Designing a minibinder for gamma-glutamylcyclotransferase from Arcobacteraceae

Target sequence: MYYFAYGSNMSSKRLNARIKAIKFANGKLLKHKLKFHKASKDGSGKCNAFETEDLNDFVLGVVYEIDKNNLNNLDIFEGKGHGYDRKEVEITLENMTKINAIIYYATKTDDSLLPYDWYLKHVLFGAKENELEENYINFIQEISSKEDLDKLREQKELKIYN

Starting binder sequence: MTPEEFEEELREYTRNALEVGLASAKQFDDEDAIRAARRALANLDELDIEEMRAIARAILESLDFDV

Predicted starting complex, target first:
């Protein structure tokens, strides 16, 4: 089955700590905007694919093939029922074919939130690793973020890139 | 769904939550959490419904979710 990652799970180093997944293709999700407004217990904003009605809105990401037997573990990792939920969506691939994939979308949001610097780094690393288009990478780089005062958390989050 | 089917689904959900909690504990080098998760996994087949609910809830409340 296919899973579309648009946040920190675009980083293969971060995803491999969570589940076994095989990159299938880069993809585009139409009628959605990338926002960093999912309310988190740590006071920061996390990624969401925010659904809109505008065909000019899109989210870029990575389609992974996953074993159907790992879906329950992925649901728990992604916080299904705890600020995220799962839906099936249509993804347009770079070769213009279309496939169905699951995504996780935020059910608790606050537009006043900012992501922590370390979370944005995960998303940027994944976007660059997968060679997403430069304009999209620049858009992510320009997202306002804030310092996490818990420096131990920041260090532990980023150690996978050392 | 029978009561037995519900208990087995809850046991499998609790196993999955413990595996996620263990992975998180390892990522953050939390040795106490690693030990607790491993012990609960080893004893999972002997836990009753209320114990499993308490464990799953505690793990999910301790996690901070992102995508």
């Amino acid at each position: 089955m296919y899973y579309f990652a648009y946040g920190s799970n675009m980083s293969s180093k971060r995803l491999n700590a969570r589940i076994k997944a095989i990159k299938f293709a880069n993809g585009k999700l139409l009628k959605h905007k990338l926002k960093f407004h999912k309310a988190s217990k740590d006071g920061s904003g996390k990624c969401n694919a925010f659904e809109t009605e505008d065909l000019n809105d899109f989210v870029l990401g990575v389609v992974y093939e996953i074993d159907k037997n790992n879906l329950n573990n992925l649901d728990i990792f992604e916080g299904k029922g705890h600020g995220y939920d799962r839906k099936e969506v249509e993804i347009t691939l770079e070769n213009m074919t279309k496939i169905n994939a699951i995504i996780y979308y935020a059910t608790k949001t606050d537009d006043s939130l900012l992501p922590y610097d370390w979370y944005l780094k995960h998303v940027l690393f994944g976007a660059k690793e997968n060679e997403l288009e430069e304009n999209y990478i620049n858009f992510i780089q320009e997202i306002s973020s804030k310092e996490d005062l818990d420096k131990l958390r920041e260090q532990k989050e980023l150690k996978i890139y050392n | 769904m029978t009561p037995e089917e519900f208990e087995e689904e809850l046991r499998e959900y609790t196993r999955n939550a413990l595996e996620v909690g263990l992975a998180s504990a390892k990522q953050f080098d939390d040795e106490d959490a690693i030990r607790a998760a491993r012990r609960a996994l080893a004893n999972l087949d002997e836990l009753d419904i209320e114990e499993m609910r308490a464990i799953a809830r505690a793990i999910l409340e301790s996690l901070d979710f992102d995508v």

All structures and outcomes here are computed predictions, and real binding may differ.

Trial 1 combines A17F, S62G, L63F and F65V. Binder Ala17 and Ser62 graze target Ile76 and Lys41, respectively, and Leu63 makes a backbone hydrogen bond to Lys41. Binder Phe65 makes one to target Lys38 and rests against Glu78, Gly79, His82 and Tyr84. Following these edits, predicted binding is greatly reduced. The binder cannot be placed reliably, and no single edit can be blamed.

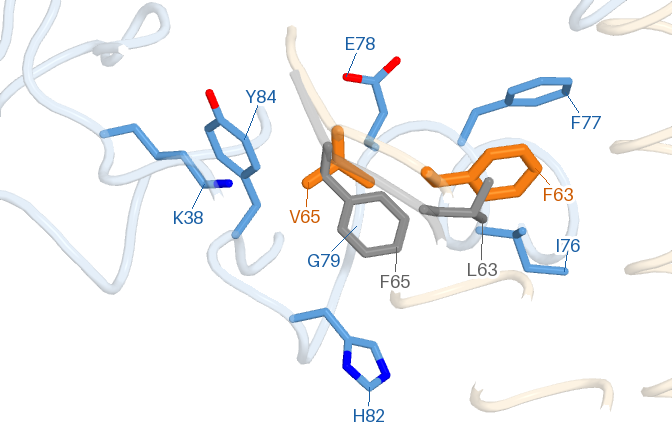
F65V and L63F near target Ile76, His82 and Tyr84, with old side chains gray, new ones orange and target residues blue. Throughout, dashed lines are the polar contacts of just the one model drawn; the text follows the consensus of the predictions, so the two can differ.

Trial 2 makes F65D, replacing the ring that lies against the target's Glu78 to Tyr84 stretch. The variant's predicted affinity decreases. Asp65 forms a salt bridge with target Lys38 and still meets Tyr84, but loses Glu78, Gly79 and His82. The charge pair probably cannot replace the ring's broad surface.

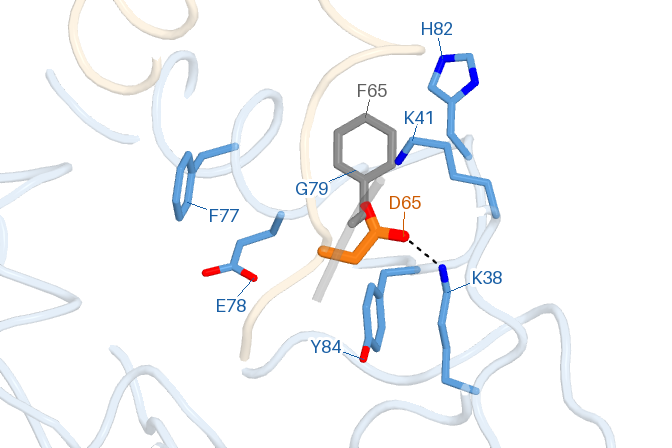
F65D with target Lys38, His82 and Tyr84.

Trial 3 combines D29N, L63E, D64E and D66E. Binder Asp29 pairs with target Lys159, Leu63 bonds to Lys41, and Asp64 bonds to Ser40 and the Lys41 and Asp42 backbone. Binder Asp66 forms salt bridges with target Arg14 and Arg18. The predicted effect is unfavorable for binding. No dependable complex emerges, so the cause is unresolved.

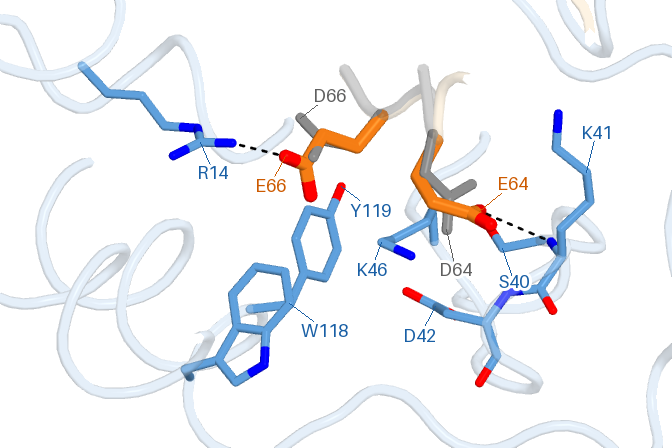
D66E and D64E with target Arg14, Ser40 and Asp42.

Trial 4 makes A33G in the binder's second helix, where Ala33 has no lasting target contact. Per the model, A33G probably leaves recognition intact. Gly33 also stays clear of the target, and the edit is not kept.

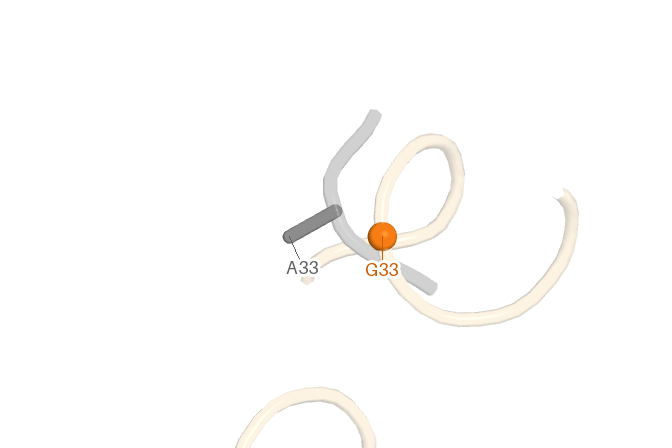
A33G, with no target residue close enough to draw.

Trial 5 makes E61A in the third helix, where binder Glu61 hydrogen-bonds through its backbone to target Lys41. In prediction, the variant looks like neither a better nor a worse binder than the working design. Ala61 retains the bond, which needs no side chain. The edit is not kept.

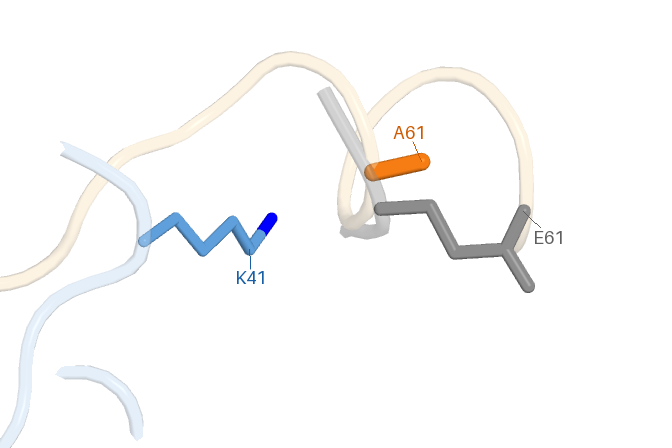
E61A beside target Lys41.

Trial 6 makes A56V, also in the third helix, where Ala56 makes no steady contact with the target. Following A56V, predicted binding is enhanced, and the edit enters the working design. Val56 makes none either, so contacts do not explain the gain.

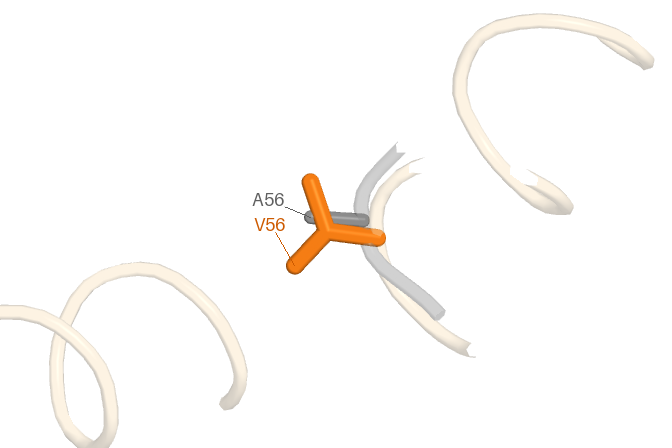
A56V, with no target residue within drawing range.

Trial 7 repeats F65D with Val56 present, Phe65 still lying against target Glu78, Gly79, His82 and Tyr84. The variant's computed affinity decreases. Asp65 again pairs with target Lys38, while binder Glu19 and Ala23 lose target Asn73 and Phe77, as they also do in trial 2. The ring may help seat the whole binder.

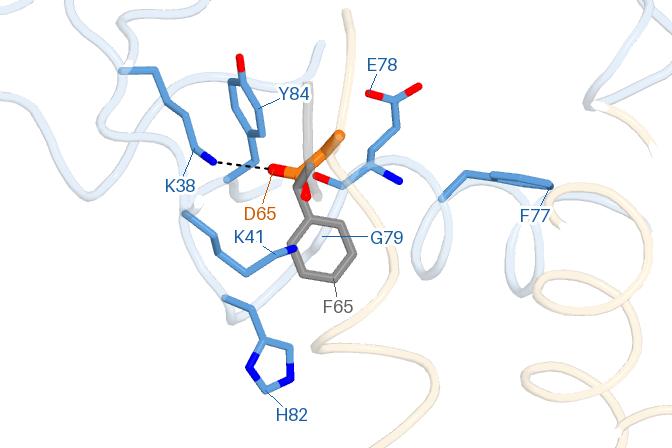
F65D with target Lys38, Glu78 and His82.

Trial 8 makes L63Q in the binder's tail, where Leu63 bonds through its backbone to target Lys41. The modelled effect is unfavorable for binding. That bond survives, but binder Val20 and Ala23 lose contact with target Asn73 and Phe77, respectively. A nonpolar side chain may better support the fit around nearby target Ile76.

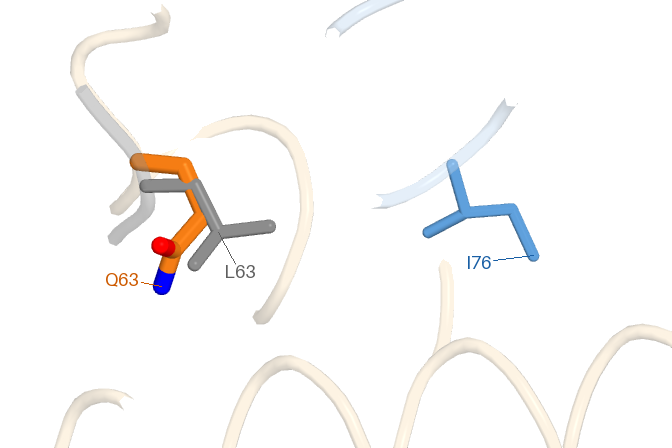
L63Q near target Ile76.

Trial 9 makes Y13F in the first helix, where binder Tyr13 leans on target Ile76. Per the model, Y13F probably impairs recognition. Phe13 keeps that contact, so the contacts leave the cost of removing the hydroxyl unexplained.

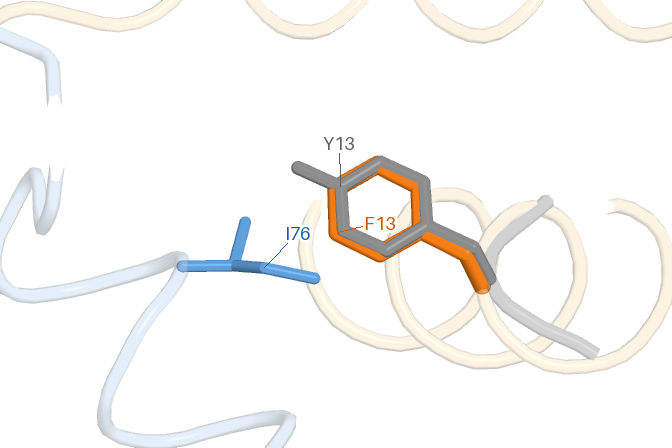
Y13F beside target Ile76.

Trial 10 makes F28M at the end of the first helix, where Phe28 sits against target Lys156 and Glu157. The variant is predicted to bind about as well as the working design. Met28 lies along Lys156 and makes a backbone hydrogen bond to it, suggesting that a ring is unnecessary here. The edit is not adopted at this point.

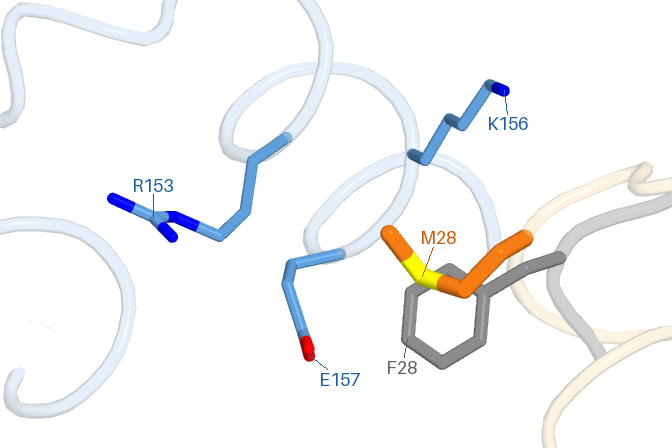
F28M with target Arg153, Lys156 and Glu157.

Trial 11 makes D64P in the tail. Binder Asp64 hydrogen-bonds to target Ser40 but sits against the like charge of target Asp42. Following D64P, predicted binding is greatly enhanced, and the edit joins the working design. Pro64 only brushes target Arg18 and Ser40. Binder Leu63 now reaches target Ile76 and Gln27 reaches target Ala17, though Phe65 leaves Tyr84. Proline likely helps by removing the repulsion, stiffening the tail, or both.

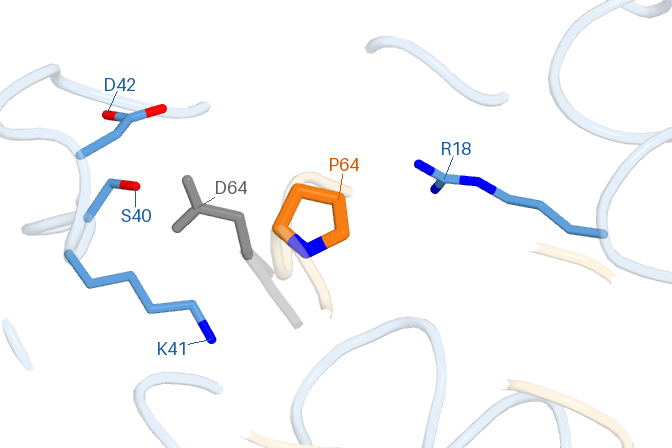
D64P with target Arg18, Ser40 and Asp42.

Trial 12 makes A23E in the first helix, where binder Ala23 nestles against target Phe77. The variant's predicted affinity decreases. Glu23 only skims target Ala17 and Phe77. A long, charged side chain seems a poor match for this close nonpolar contact.

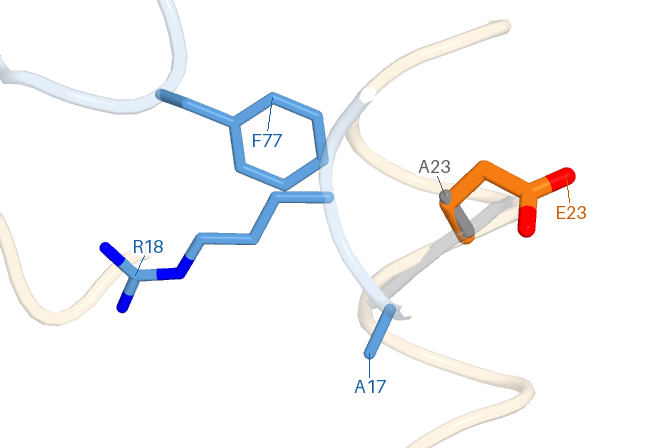
A23E with target Ala17, Arg18 and Phe77.

Trial 13 makes Q27Y, where binder Gln27 touches target Ala17. The computed effect is neutral for binding. Tyr27 keeps that contact, reaches target Ile160, and hydrogen-bonds to Arg14 and the Glu157 backbone. These additions bring no clear gain, and the working design is unchanged.

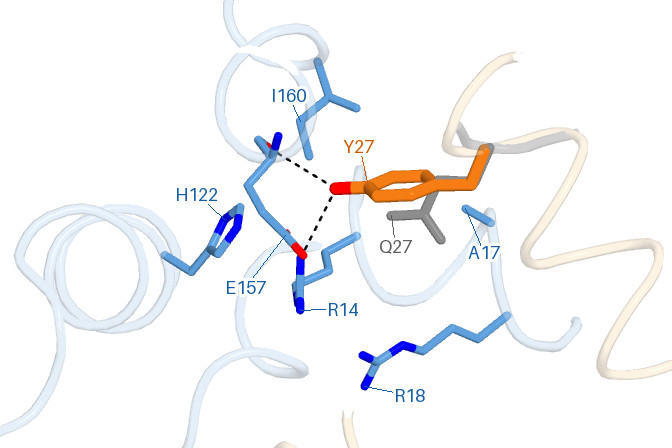
Q27Y with target Arg14, Glu157 and Ile160.

Trial 14 combines S24Q, Q27Y, F28M and R35A. Binder Ser24 grazes target Phe77, Gln27 touches Ala17, and Phe28 meets Lys156 and Glu157. Binder Arg35 has no steady target contact. Per the model, the set probably enhances recognition, and all four edits are carried forward. Tyr27 makes its trial 13 contacts and engages target Glu157 more fully, while Met28 lies along Lys156. Gln24 still only grazes Phe77, and Ala35 stays off the target. Since Q27Y and F28M are each neutral alone, the gain may come from their pairing or from the other edits.

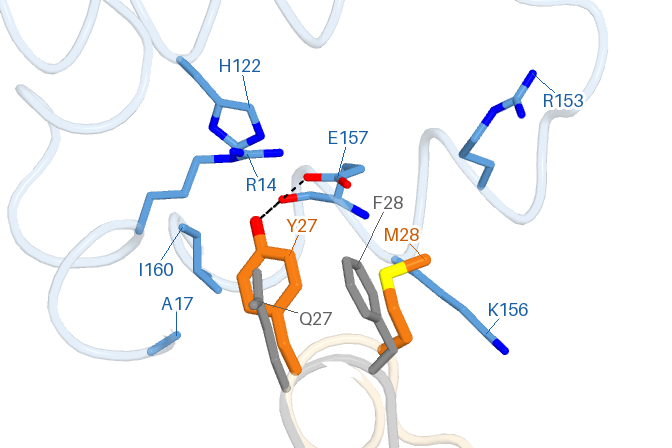
Q27Y and F28M with target Arg14, Lys156, Glu157 and Ile160.

Trial 15 combines V20K, Y27K, M28D and F65H. Binder Val20 rests against target Asn73, Ile76 and Phe77, Tyr27 spans Arg14 to Ile160, Met28 lines Lys156, and Phe65 covers Gly79 and His82. In prediction, the variant looks like a far worse binder than the working design. Its position on the target is too uncertain to read. Making several nonpolar or aromatic contacts charged or more polar together is a plausible cause.

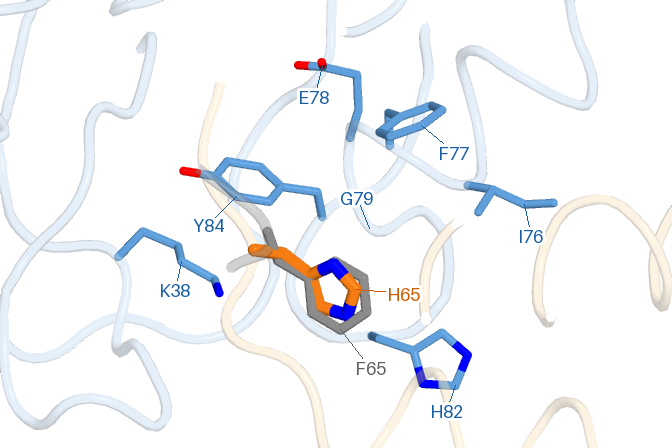
F65H with target Lys38, Gly79 and His82.

Trial 16 combines A17Y, L60E, F65Y and V67Q. Binder Ala17 grazes target Ile76, Leu60 touches His82 and bonds to Lys41, and Phe65 covers Gly79 and His82. The binder's terminal Val67 sits among target Tyr6, Cys47, Glu78 and Tyr84. Following these edits, predicted binding is sharply reduced. Tyr65 retains the old contacts, and Glu60 adds a hydrogen bond to target His82. Gln67 bonds to target Glu78 but loses Cys47. Binder Tyr17 meets target Ile76 while Tyr13 loses it. Displacement there and added polarity in the pocket may both contribute.

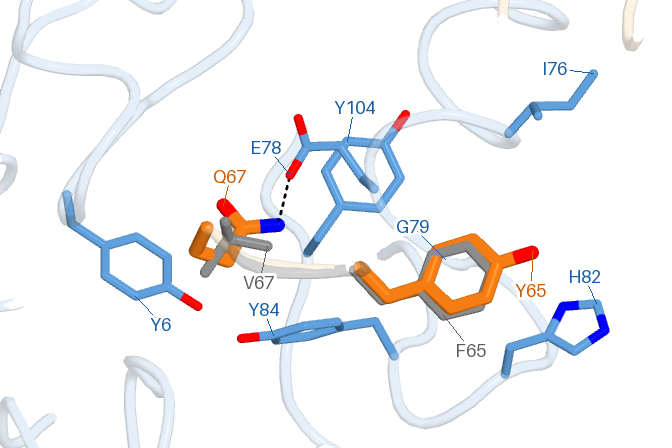
V67Q and F65Y with target Tyr6, Glu78, His82 and Tyr84.

Trial 17 makes V67N alone, replacing the valine enclosed by target Tyr6, Cys47, Glu78 and Tyr84. The variant's expected affinity decreases. Asn67 hydrogen-bonds to target Tyr6 and the Tyr104 backbone, but loses Cys47, Glu78 and the backbone bond to Tyr119. The pocket appears to prefer valine's compact, nonpolar shape to extra hydrogen bonds.

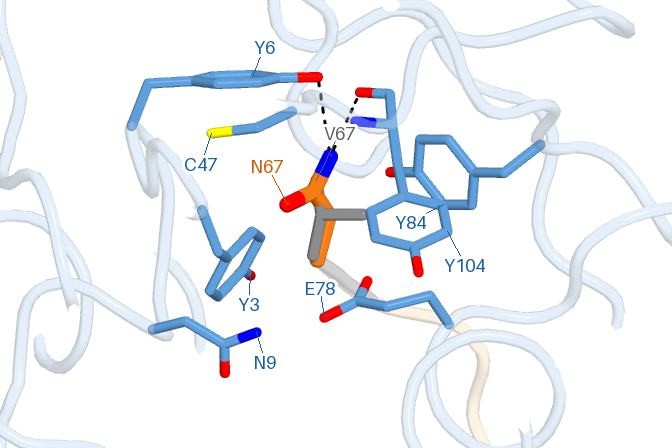
V67N with target Tyr6, Cys47, Tyr84 and Tyr104.

Trial 18 combines L60E, E61D, D66Y and V67M. Binder Leu60 touches target His82 and, like Glu61, bonds to Lys41. Binder Asp66 pairs with target Arg14 and Arg18, and Val67 occupies the pocket by Cys47. The predicted effect is strongly unfavorable for binding. The Lys41 bonds persist, and Glu60 again bonds to His82. Tyr66 trades the salt bridges for hydrogen bonds, while Met67 reaches target Tyr104 but loses Cys47. The lost charge pairing is a likely contributor, though this trial does not isolate it.

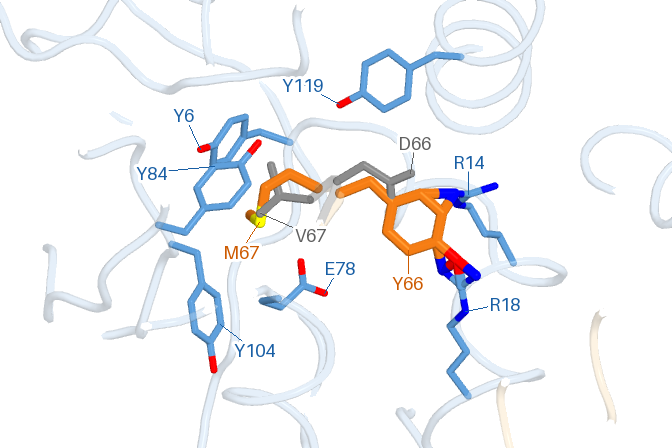
V67M and D66Y with target Tyr6, Arg14, Arg18 and Tyr104.

The best design overall comes from trial 14 and carries S24Q, Q27Y, F28M, R35A, A56V and D64P. It is predicted to bind far better than the start, with a confidently modelled interface.

Final binder sequence: MTPEEFEEELREYTRNALEVGLAQAKYMDDEDAIAAARRALANLDELDIEEMRAIVRAILESLPFDV

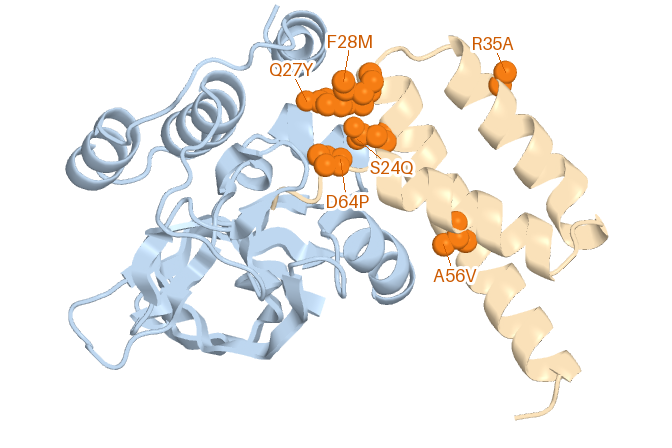
The final complex, with the target pale blue, the binder pale orange and side chains that differ from the start as orange spheres.

For this target, the predictions favor a binder anchored by its tail and first helix. In the tail, they favor leucine at 63 against target Ile76, proline at 64, phenylalanine at 65 over target Gly79 and His82, and compact valine at 67 in the pocket by target Tyr6 and Cys47. Aspartate at 66 suits target Arg14 and Arg18, although it is never changed alone. Binder positions 60, 61 and 63 hold target Lys41 through their backbone.

Along the first helix, the favored arrangement has binder Tyr13, Val20 and Ala23 against target Ile76 and Phe77, with Asn16 and Glu19 at target Asn73. Binder Tyr27, Met28 and Asp29 meet the target's Lys156 to Ile160 segment, though the first two help only as part of a combined change, if at all. Valine at 56 is favored without a steady target contact.

The predictions argue against an acid near target Asp42, glutamate at binder position 23, loss of the Tyr13 hydroxyl, and small polar or charged replacements at 63, 65 and 67, even when these offer a new hydrogen bond or salt bridge.